# Antibody variants against a DUF4160 domain-containing protein

The target is a DUF4160 domain-containing protein from Caulobacteraceae, and the binder is an antibody Fv.

Target sequence: MPTIAFFYGIAIRMYFNDHAPAHVHAYHGGLEARFDIATGKMIDGRLGRKQRKIVENWILMYGRELNAAWTAVRNDETPERIPGPDTDHDI

Starting design: VH: EVQLVESGGGLVQPGGSLRLSCAASGFNFSFFIMNWVRQAPGKGLEWVGQISSFVDIYTTHYAESVKGRFTISRDDSKNSLYLQMNSLKTEDTAVYYCARQVSRPKSISYWGQGTTVTVSS VL: DIVMTQTPLSLSVTPGQPASISCKSSQSLLDSDGKNLLNWVLQKPGQSPQRLIYEASNRSSGVPDRFSGSGSGTDFTLKISRVEAEDVGVYYCMQLYSLPTFGQGTKLEIK

Modelled complex:
Amino acid sequence: MPTIAFFYGIAIRMYFNDHAPAHVHAYHGGLEARFDIATGKMIDGRLGRKQRKIVENWILMYGRELNAAWTAVRNDETPERIPGPDTDHDI
Amino acid sequence: EVQLVESGGGLVQPGGSLRLSCAASGFNFSFFIMNWVRQAPGKGLEWVGQISSFVDIYTTHYAESVKGRFTISRDDSKNSLYLQMNSLKTEDTAVYYCARQVSRPKSISYWGQGTTVTVSS
Amino acid sequence: DIVMTQTPLSLSVTPGQPASISCKSSQSLLDSDGKNLLNWVLQKPGQSPQRLIYEASNRSSGVPDRFSGSGSGTDFTLKISRVEAEDVGVYYCMQLYSLPTFGQGTKLEIK
């Protein structure tokens, strides 16, 4: 289960060959929740209120990269790491 | 494309008040520390203050020269940064820039075009 | 507050010649990750400031390779290997180790 991002103490992971819809798992403080990549909304699980807001907004920033990562894990390939939400992409 | 557009500058008498706005687009505004920086005529850049993102619960910091007179706020739903300036002095005359701060790499990554504030009798 | 001191405050340079600007901080800008939190900012005539160098030595996108930053801790240098007419403006160092502070600026002119 590759970790594809880490920011604010939150680990973002994907499972190989997981079921649709495309989603990620977020881990923080012993809690786990699943988030829909297309909508950015939490599907199930628990996360602190602040951490949930961070993850939801991050997913909306990186939709293309997240879909590419989902495609990679469905093909048993190592997905690329995705930056945290406060990263400058113009460098 | 990142854009920052300041507005609300103008002429005001000493002791007056003025509110500046900065409209942000092309990035997720809610995650970034935002700064106000000013430049008096013929002078260098002077940091005025900053407001953190929602992650640090909108914590504000101010330069000593403006503390107690200026208030920084933001509205993430409108992608907007504000500077409320009260008890204005002639030495507050400057071009005011809003500036985006990024954490990775830690830098001020983008500056607006500026808005001019003139404080004179 | 961290005080940033630039020298010289003004430079007049023949095109094609090198230029060098010094920036000294009142305390170390080296963070716990080994990065020097020093930016160089250029303000061309009539324009807004723009990021030139971050982390003391890394050029921003679109900045020509004739610009180089160096230094560590408290002493930093910006060099232009061959000054061109488009390089005129005011150069500021700025620290981000704490709340931002700027040097006084160095005005670069062409002779």

The site has a helical part, made of target Lys50, Lys53, Ile54, Asn57, Trp58 and Met61. The rest lies in loops: Tyr8 and an acidic C-terminal stretch containing Pro85, Asp86, Thr87, Asp88, Asp90 and Ile91. At the start, CDR-H1 and CDR-H2 mainly cover the helical part, while CDR-H3 and a few light-chain residues meet the acidic tail.

The structures and binding outcomes here are all computed predictions, with no measurements behind them. Numbering is sequential along each chain and follows no antibody scheme. Each variant is made from the running best, initially the starting design, and compared with it.

## 1. Heavy-chain V55F and V102E

With V55F and V102E together, the variant ranks far lower. In the starting design, heavy-chain Val55 in CDR-H2 rests against target Tyr8 and Ile54 and makes a backbone hydrogen bond to Lys50. Heavy-chain Val102 in CDR-H3 lies against target Asp88.

The variant cannot be placed reliably on the target, so there are no new contacts to read. Phenylalanine may be too bulky, and glutamate may be repelled by Asp88, but their effects cannot be separated.

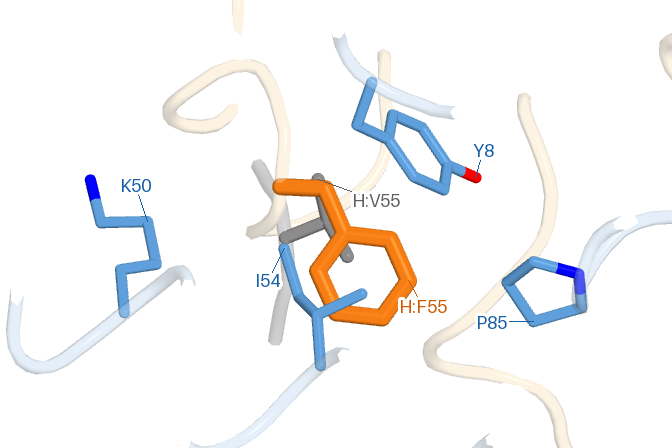
Heavy-chain V55F near target Tyr8, Lys50, Ile54 and Pro85, with the old side chain gray, the new one orange and target residues blue. Here and below, any dashes link polar atoms that lie close in one sampled model; the discussion ignores those that don't recur across predictions.

## 2. Heavy-chain F31V and S103H

Combining F31V with S103H gives a much poorer predicted binder. Heavy-chain Phe31 in CDR-H1 spans both parts of the site, touching target Ile54, Asn57, Met61 and Pro85. Heavy-chain Ser103 in CDR-H3 sits against target Asp86 and makes two hydrogen bonds with it, one between the backbones.

Again, the modelled complex is too uncertain to interpret. Valine probably cannot reach across the surface that the ring covers, and histidine may fit badly in serine's place.

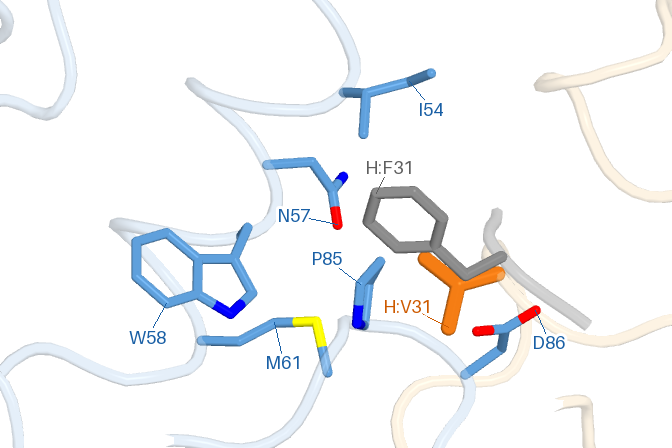
Heavy-chain F31V with target Ile54, Asn57, Trp58, Met61, Pro85 and Asp86.

## 3. Heavy-chain I57D

I57D ranks higher and becomes the running best. Heavy-chain Ile57 in CDR-H2 has no lasting contact with the target, whereas aspartate forms a salt bridge with target Lys50. Elsewhere, heavy-chain Arg104 loses contact with target Thr87.

The likely benefit is that an idle hydrophobic side chain gives way to a negative charge within reach of a lysine. Although the target's tail is acidic, this end of the helical surface is basic, so charge has to be matched locally.

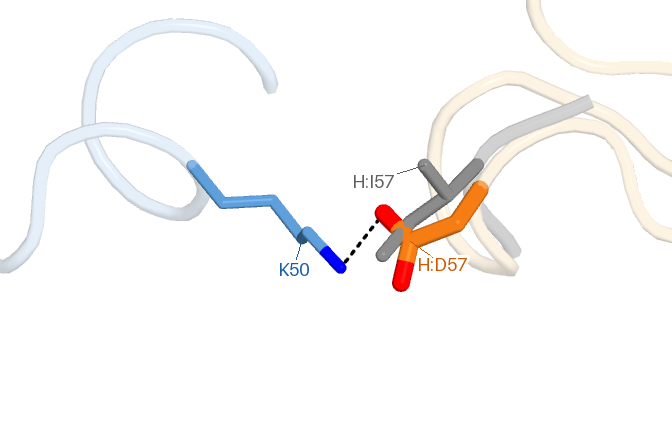
Heavy-chain I57D beside target Lys50.

## 4. Heavy-chain F31L and V55M

The F31L and V55M pair is a poorer predicted binder. Heavy-chain Leu31 still reaches target Asn57, Met61 and Pro85 but misses Ile54. Heavy-chain Met55 keeps valine's contacts and also leans on target Lys50. Heavy-chain Asn28 trades its contact with target Met61 for a hydrogen bond to Asn57, and heavy-chain Arg104 regains target Thr87.

Both replacements remain hydrophobic, which suggests that shape matters here. The smaller reach of leucine, the flexibility of methionine, or both could be responsible.

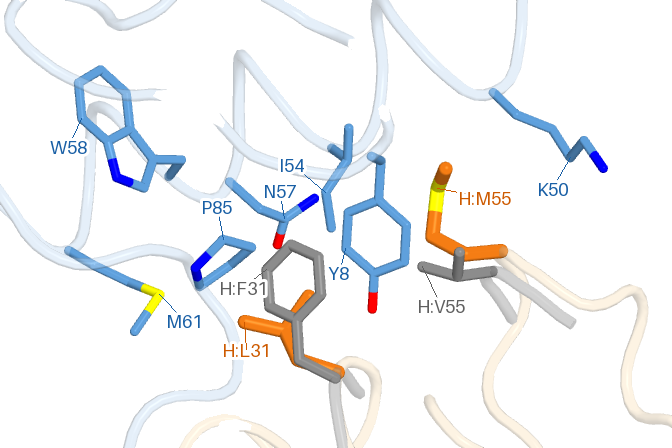
Heavy-chain F31L and V55M among target Tyr8, Lys50, Ile54, Asn57, Trp58, Met61 and Pro85.

## 5. Heavy-chain F32Y and S103L

Carrying F32Y and S103L, this variant ranks lower. Heavy-chain Phe32 in CDR-H1 lies against target Asp86, while tyrosine instead makes a hydrogen bond to the backbone of Pro85. Heavy-chain Leu103 still touches Asp86 and pairs with its backbone, but lacks serine's additional hydrogen bond.

Each replacement thus gives up an interaction with Asp86, and the new bond apparently does not compensate. Neither can be blamed alone.

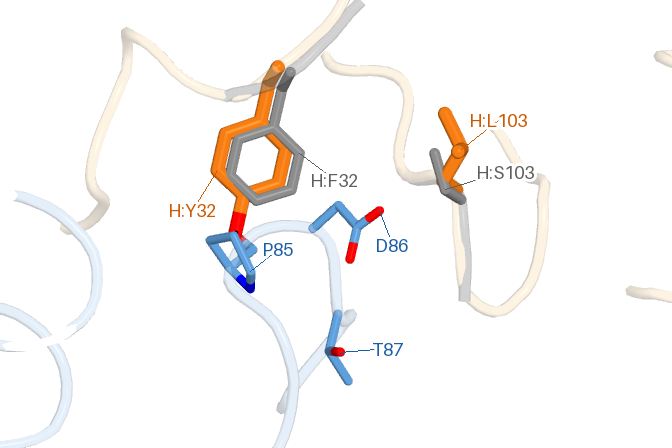
Heavy-chain F32Y and S103L alongside target Pro85, Asp86 and Thr87.

## 6. Heavy-chain D57S and P105E

D57S with P105E makes a poorer predicted binder. Heavy-chain Ser57 loses the salt bridge to target Lys50. In CDR-H3, heavy-chain Pro105 rests on target Ile91, whereas glutamate puts a negative charge close to Asp88.

Heavy-chain Ser103 and Arg104 also lose their backbone hydrogen bonds to the tail. New contacts appear, from heavy-chain Phe31 to target Tyr8 and as a salt bridge from Arg104 to target Asp86. These are plausibly outweighed by the lost Lys50 pairing, the repulsion and the disturbed loop.

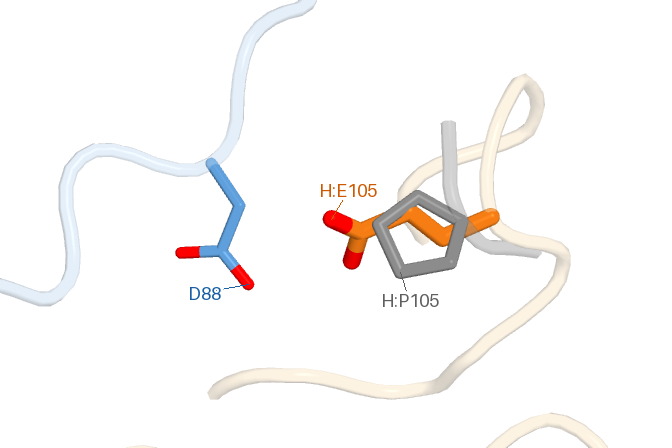
Heavy-chain P105E near target Asp88, with the old binder superimposed on the new pose.

## 7. Heavy-chain S103R

S103R ranks about the same and is not carried forward. Heavy-chain Arg103 stays against target Asp86 and keeps the backbone pairing. It loses serine's other hydrogen bond but reaches target Tyr8, which may offset the loss. No salt bridge appears, so placing a positive residue beside an aspartate does not guarantee one.

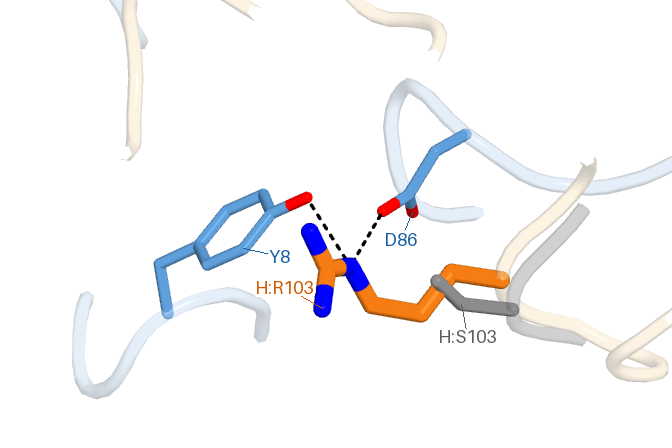
Heavy-chain S103R with target Tyr8 and Asp86.

## 8. Heavy-chain R104S

Predicted binding is essentially unchanged by R104S, and the running best keeps arginine. Either residue at this CDR-H3 position makes a backbone-to-backbone hydrogen bond with target Asp88, and serine also touches Thr87. That bond needs no particular side chain, which may explain why the positive charge is dispensable even beside an acidic tail.

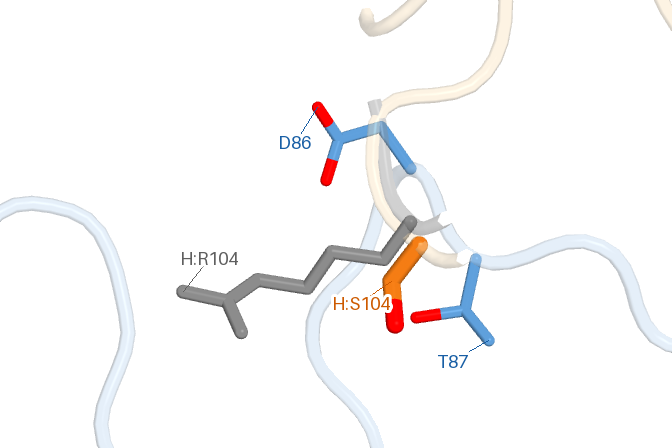
Heavy-chain R104S next to target Asp86 and Thr87.

## 9. Heavy-chain D57L

On its own, D57L ranks lower. The salt bridge to target Lys50 disappears, and heavy-chain Leu57 finds no consistent partner. Aspartate now outranks both isoleucine and leucine in single replacements, supporting the inference that its charge pairing is what counts.

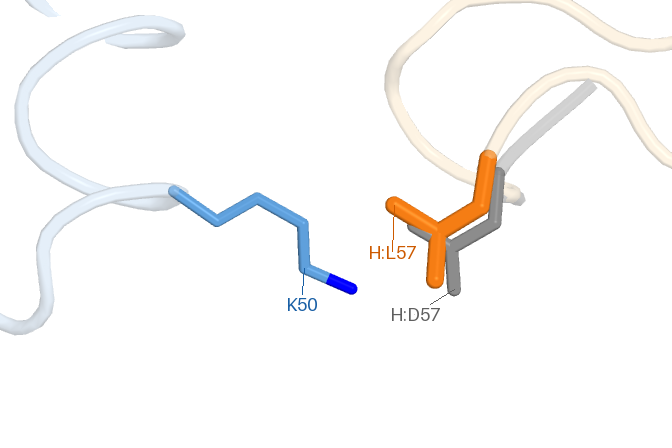
Heavy-chain D57L and target Lys50.

## 10. Light-chain S60R

The S60R variant is roughly level with the running best and is not kept. Light-chain Ser60 in CDR-L2 makes no regular target contact, and arginine only grazes target Asp90.

Elsewhere, heavy-chain Arg104 gains a salt bridge to target Asp86, and heavy-chain Tyr110 settles against Asp90 with a hydrogen bond. Light-chain Ser61 loses target Ile91. The added contacts bring no clear predicted gain, and the structure does not show why.

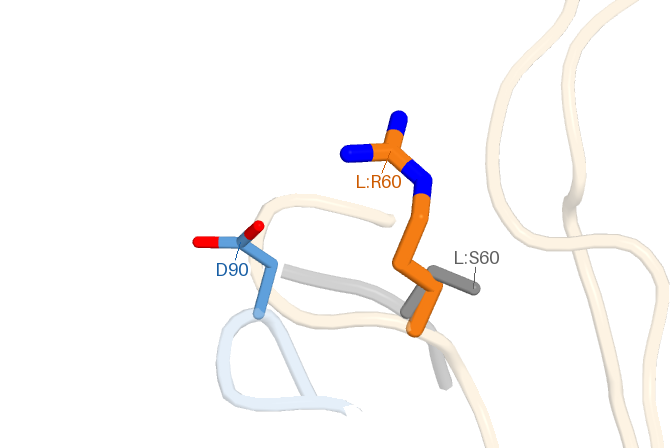
Light-chain S60R near target Asp90.

## 11. Heavy-chain S30L

S30L is a better predicted binder, and the replacement joins I57D in the running best. Heavy-chain Ser30 in CDR-H1 has no stable contact, but leucine reaches target Asn57. Heavy-chain Phe54 also gains contact with target Lys50.

The larger side chain probably helps by covering more of the helical surface. Even a polar residue such as asparagine offers surface for close packing.

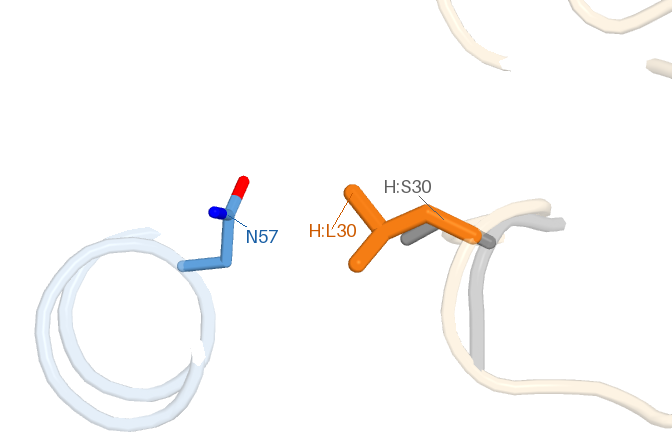
Heavy-chain S30L beside target Asn57.

## 12. Heavy-chain R104V and S109N

Together, R104V and S109N rank higher, and both CDR-H3 replacements are carried forward. Heavy-chain Val104 keeps the backbone hydrogen bond with target Asp88 and adds contact with Thr87. Heavy-chain Ser109 only brushes Asp88, whereas asparagine lies against it and makes a hydrogen bond.

This comes despite heavy-chain Arg100 losing its salt bridge to Asp88 and light-chain Ser61 losing target Ile91. Valine may favor an extended backbone suited to pairing, while asparagine offers a longer-reaching hydrogen-bond donor. Neither is tested alone, so the credit belongs to the pair.

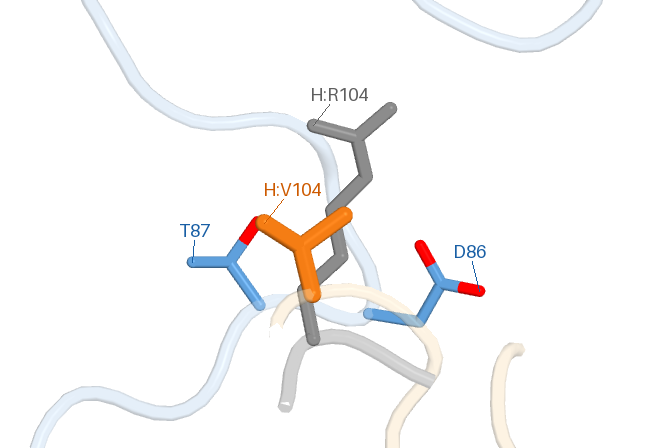
Heavy-chain R104V with target Asp86 and Thr87.

## 13. Heavy-chain V55M

V55M alone yields a far poorer predicted binder. Like valine, heavy-chain Met55 touches target Tyr8 and Ile54 and keeps the backbone hydrogen bond to Lys50. New hydrogen bonds even join heavy-chain Asn28 to target Asn57, and the backbones of heavy-chain Val104 and target Asp86.

The contacts do not explain the drop. One possibility is that compact valine fits a space where longer side chains incur strain, which would also agree with variants 1 and 4.

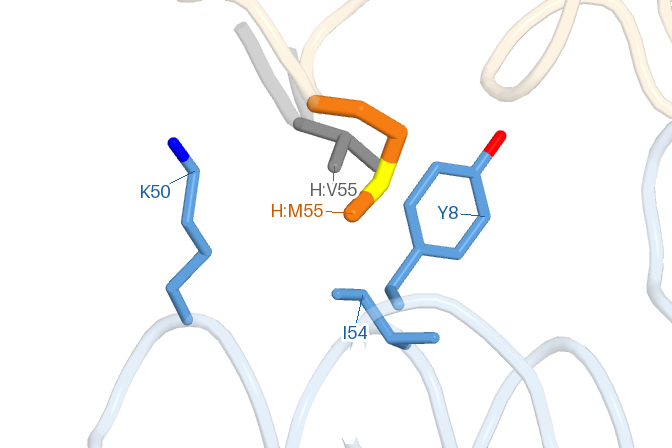
Heavy-chain V55M among target Tyr8, Lys50 and Ile54.

## 14. Heavy-chain F54Q

With F54Q, the design ranks much lower. Heavy-chain Phe54 in CDR-H2 covers target Lys50, Lys53 and Ile54, while glutamine retains only Lys53. Lysines have long hydrocarbon stems beneath their charges, and with Ile54 these probably form a nonpolar patch better suited to a broad ring than to a polar amide.

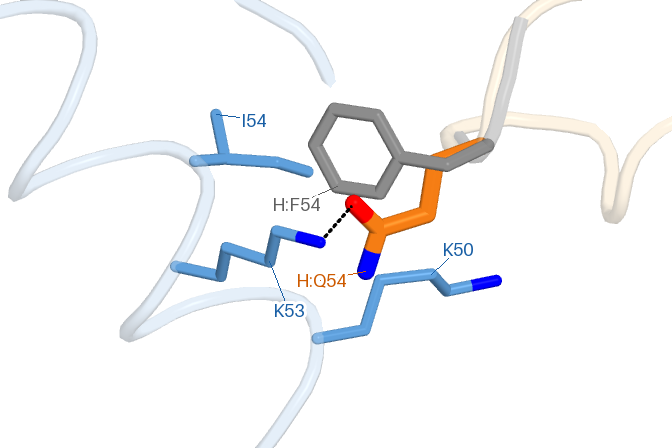
Heavy-chain F54Q facing target Lys50, Lys53 and Ile54.

## 15. Heavy-chain S103I

A far poorer predicted binder results from S103I. Heavy-chain Ile103 keeps the contact and backbone pairing with target Asp86, but has no hydroxyl for serine's other hydrogen bond.

That loss is unlikely to be the whole explanation, since arginine loses the same bond and holds level. Isoleucine lacks arginine's contact with target Tyr8, and it places a branched, nonpolar group beside a carboxylate, which may add to the cost.

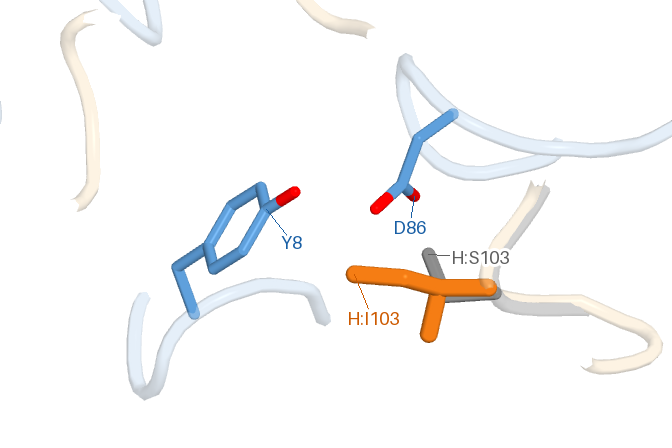
Heavy-chain S103I near target Tyr8 and Asp86.

## The overall best and what this target wants

Variant 12 is the overall best and a far better predicted binder than the start, with a confidently modelled interface. It carries heavy-chain S30L, I57D, R104V and S109N, and its light chain is unchanged.

Final design: VH: EVQLVESGGGLVQPGGSLRLSCAASGFNFLFFIMNWVRQAPGKGLEWVGQISSFVDDYTTHYAESVKGRFTISRDDSKNSLYLQMNSLKTEDTAVYYCARQVSVPKSINYWGQGTTVTVSS VL: DIVMTQTPLSLSVTPGQPASISCKSSQSLLDSDGKNLLNWVLQKPGQSPQRLIYEASNRSSGVPDRFSGSGSGTDFTLKISRVEAEDVGVYYCMQLYSLPTFGQGTKLEIK

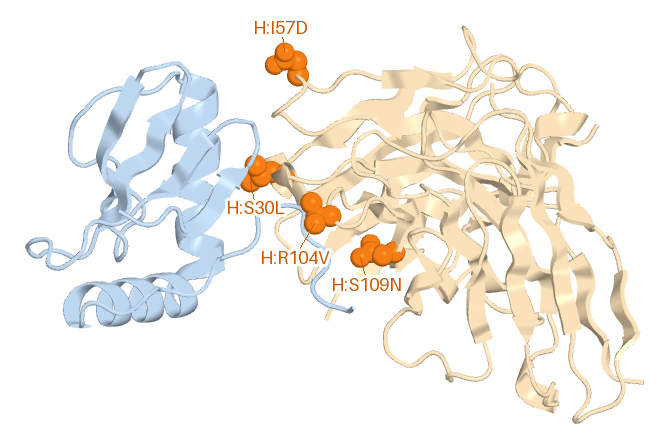
The whole final complex, with the target pale blue, the binder pale orange and side chains that differ from the start as orange spheres.

On the helical surface, the predictions favor closely fitted hydrophobic residues: heavy-chain Leu30 against target Asn57, aromatic Phe54 over the target's lysines and Ile54, and compact Val55 against target Tyr8 and Ile54. Heavy-chain Phe31 and Phe32 also look worth keeping, though each is changed only in paired replacements. Heavy-chain position 57 favors aspartate, opposite target Lys50.

Along the tail, they favor backbone pairing from heavy-chain positions 103 and 104 to target Asp86 and Asp88. Serine suits 103, with arginine tolerated, and Val104 with Asn109 is favored as a pair. Heavy-chain Pro105 and light-chain Tyr54 cover target Ile91, heavy-chain Tyr110 meets target Asp90, and light-chain Arg51 forms a salt bridge with target Asp88.

The predictions argue against longer side chains at heavy-chain 55, a polar replacement for the ring at 54, and aliphatic residues at 57 or 103. Less conclusively, they disfavor acids at heavy-chain 102 or 105. Simply adding arginine near the acidic tail brings no clear gain in predicted binding.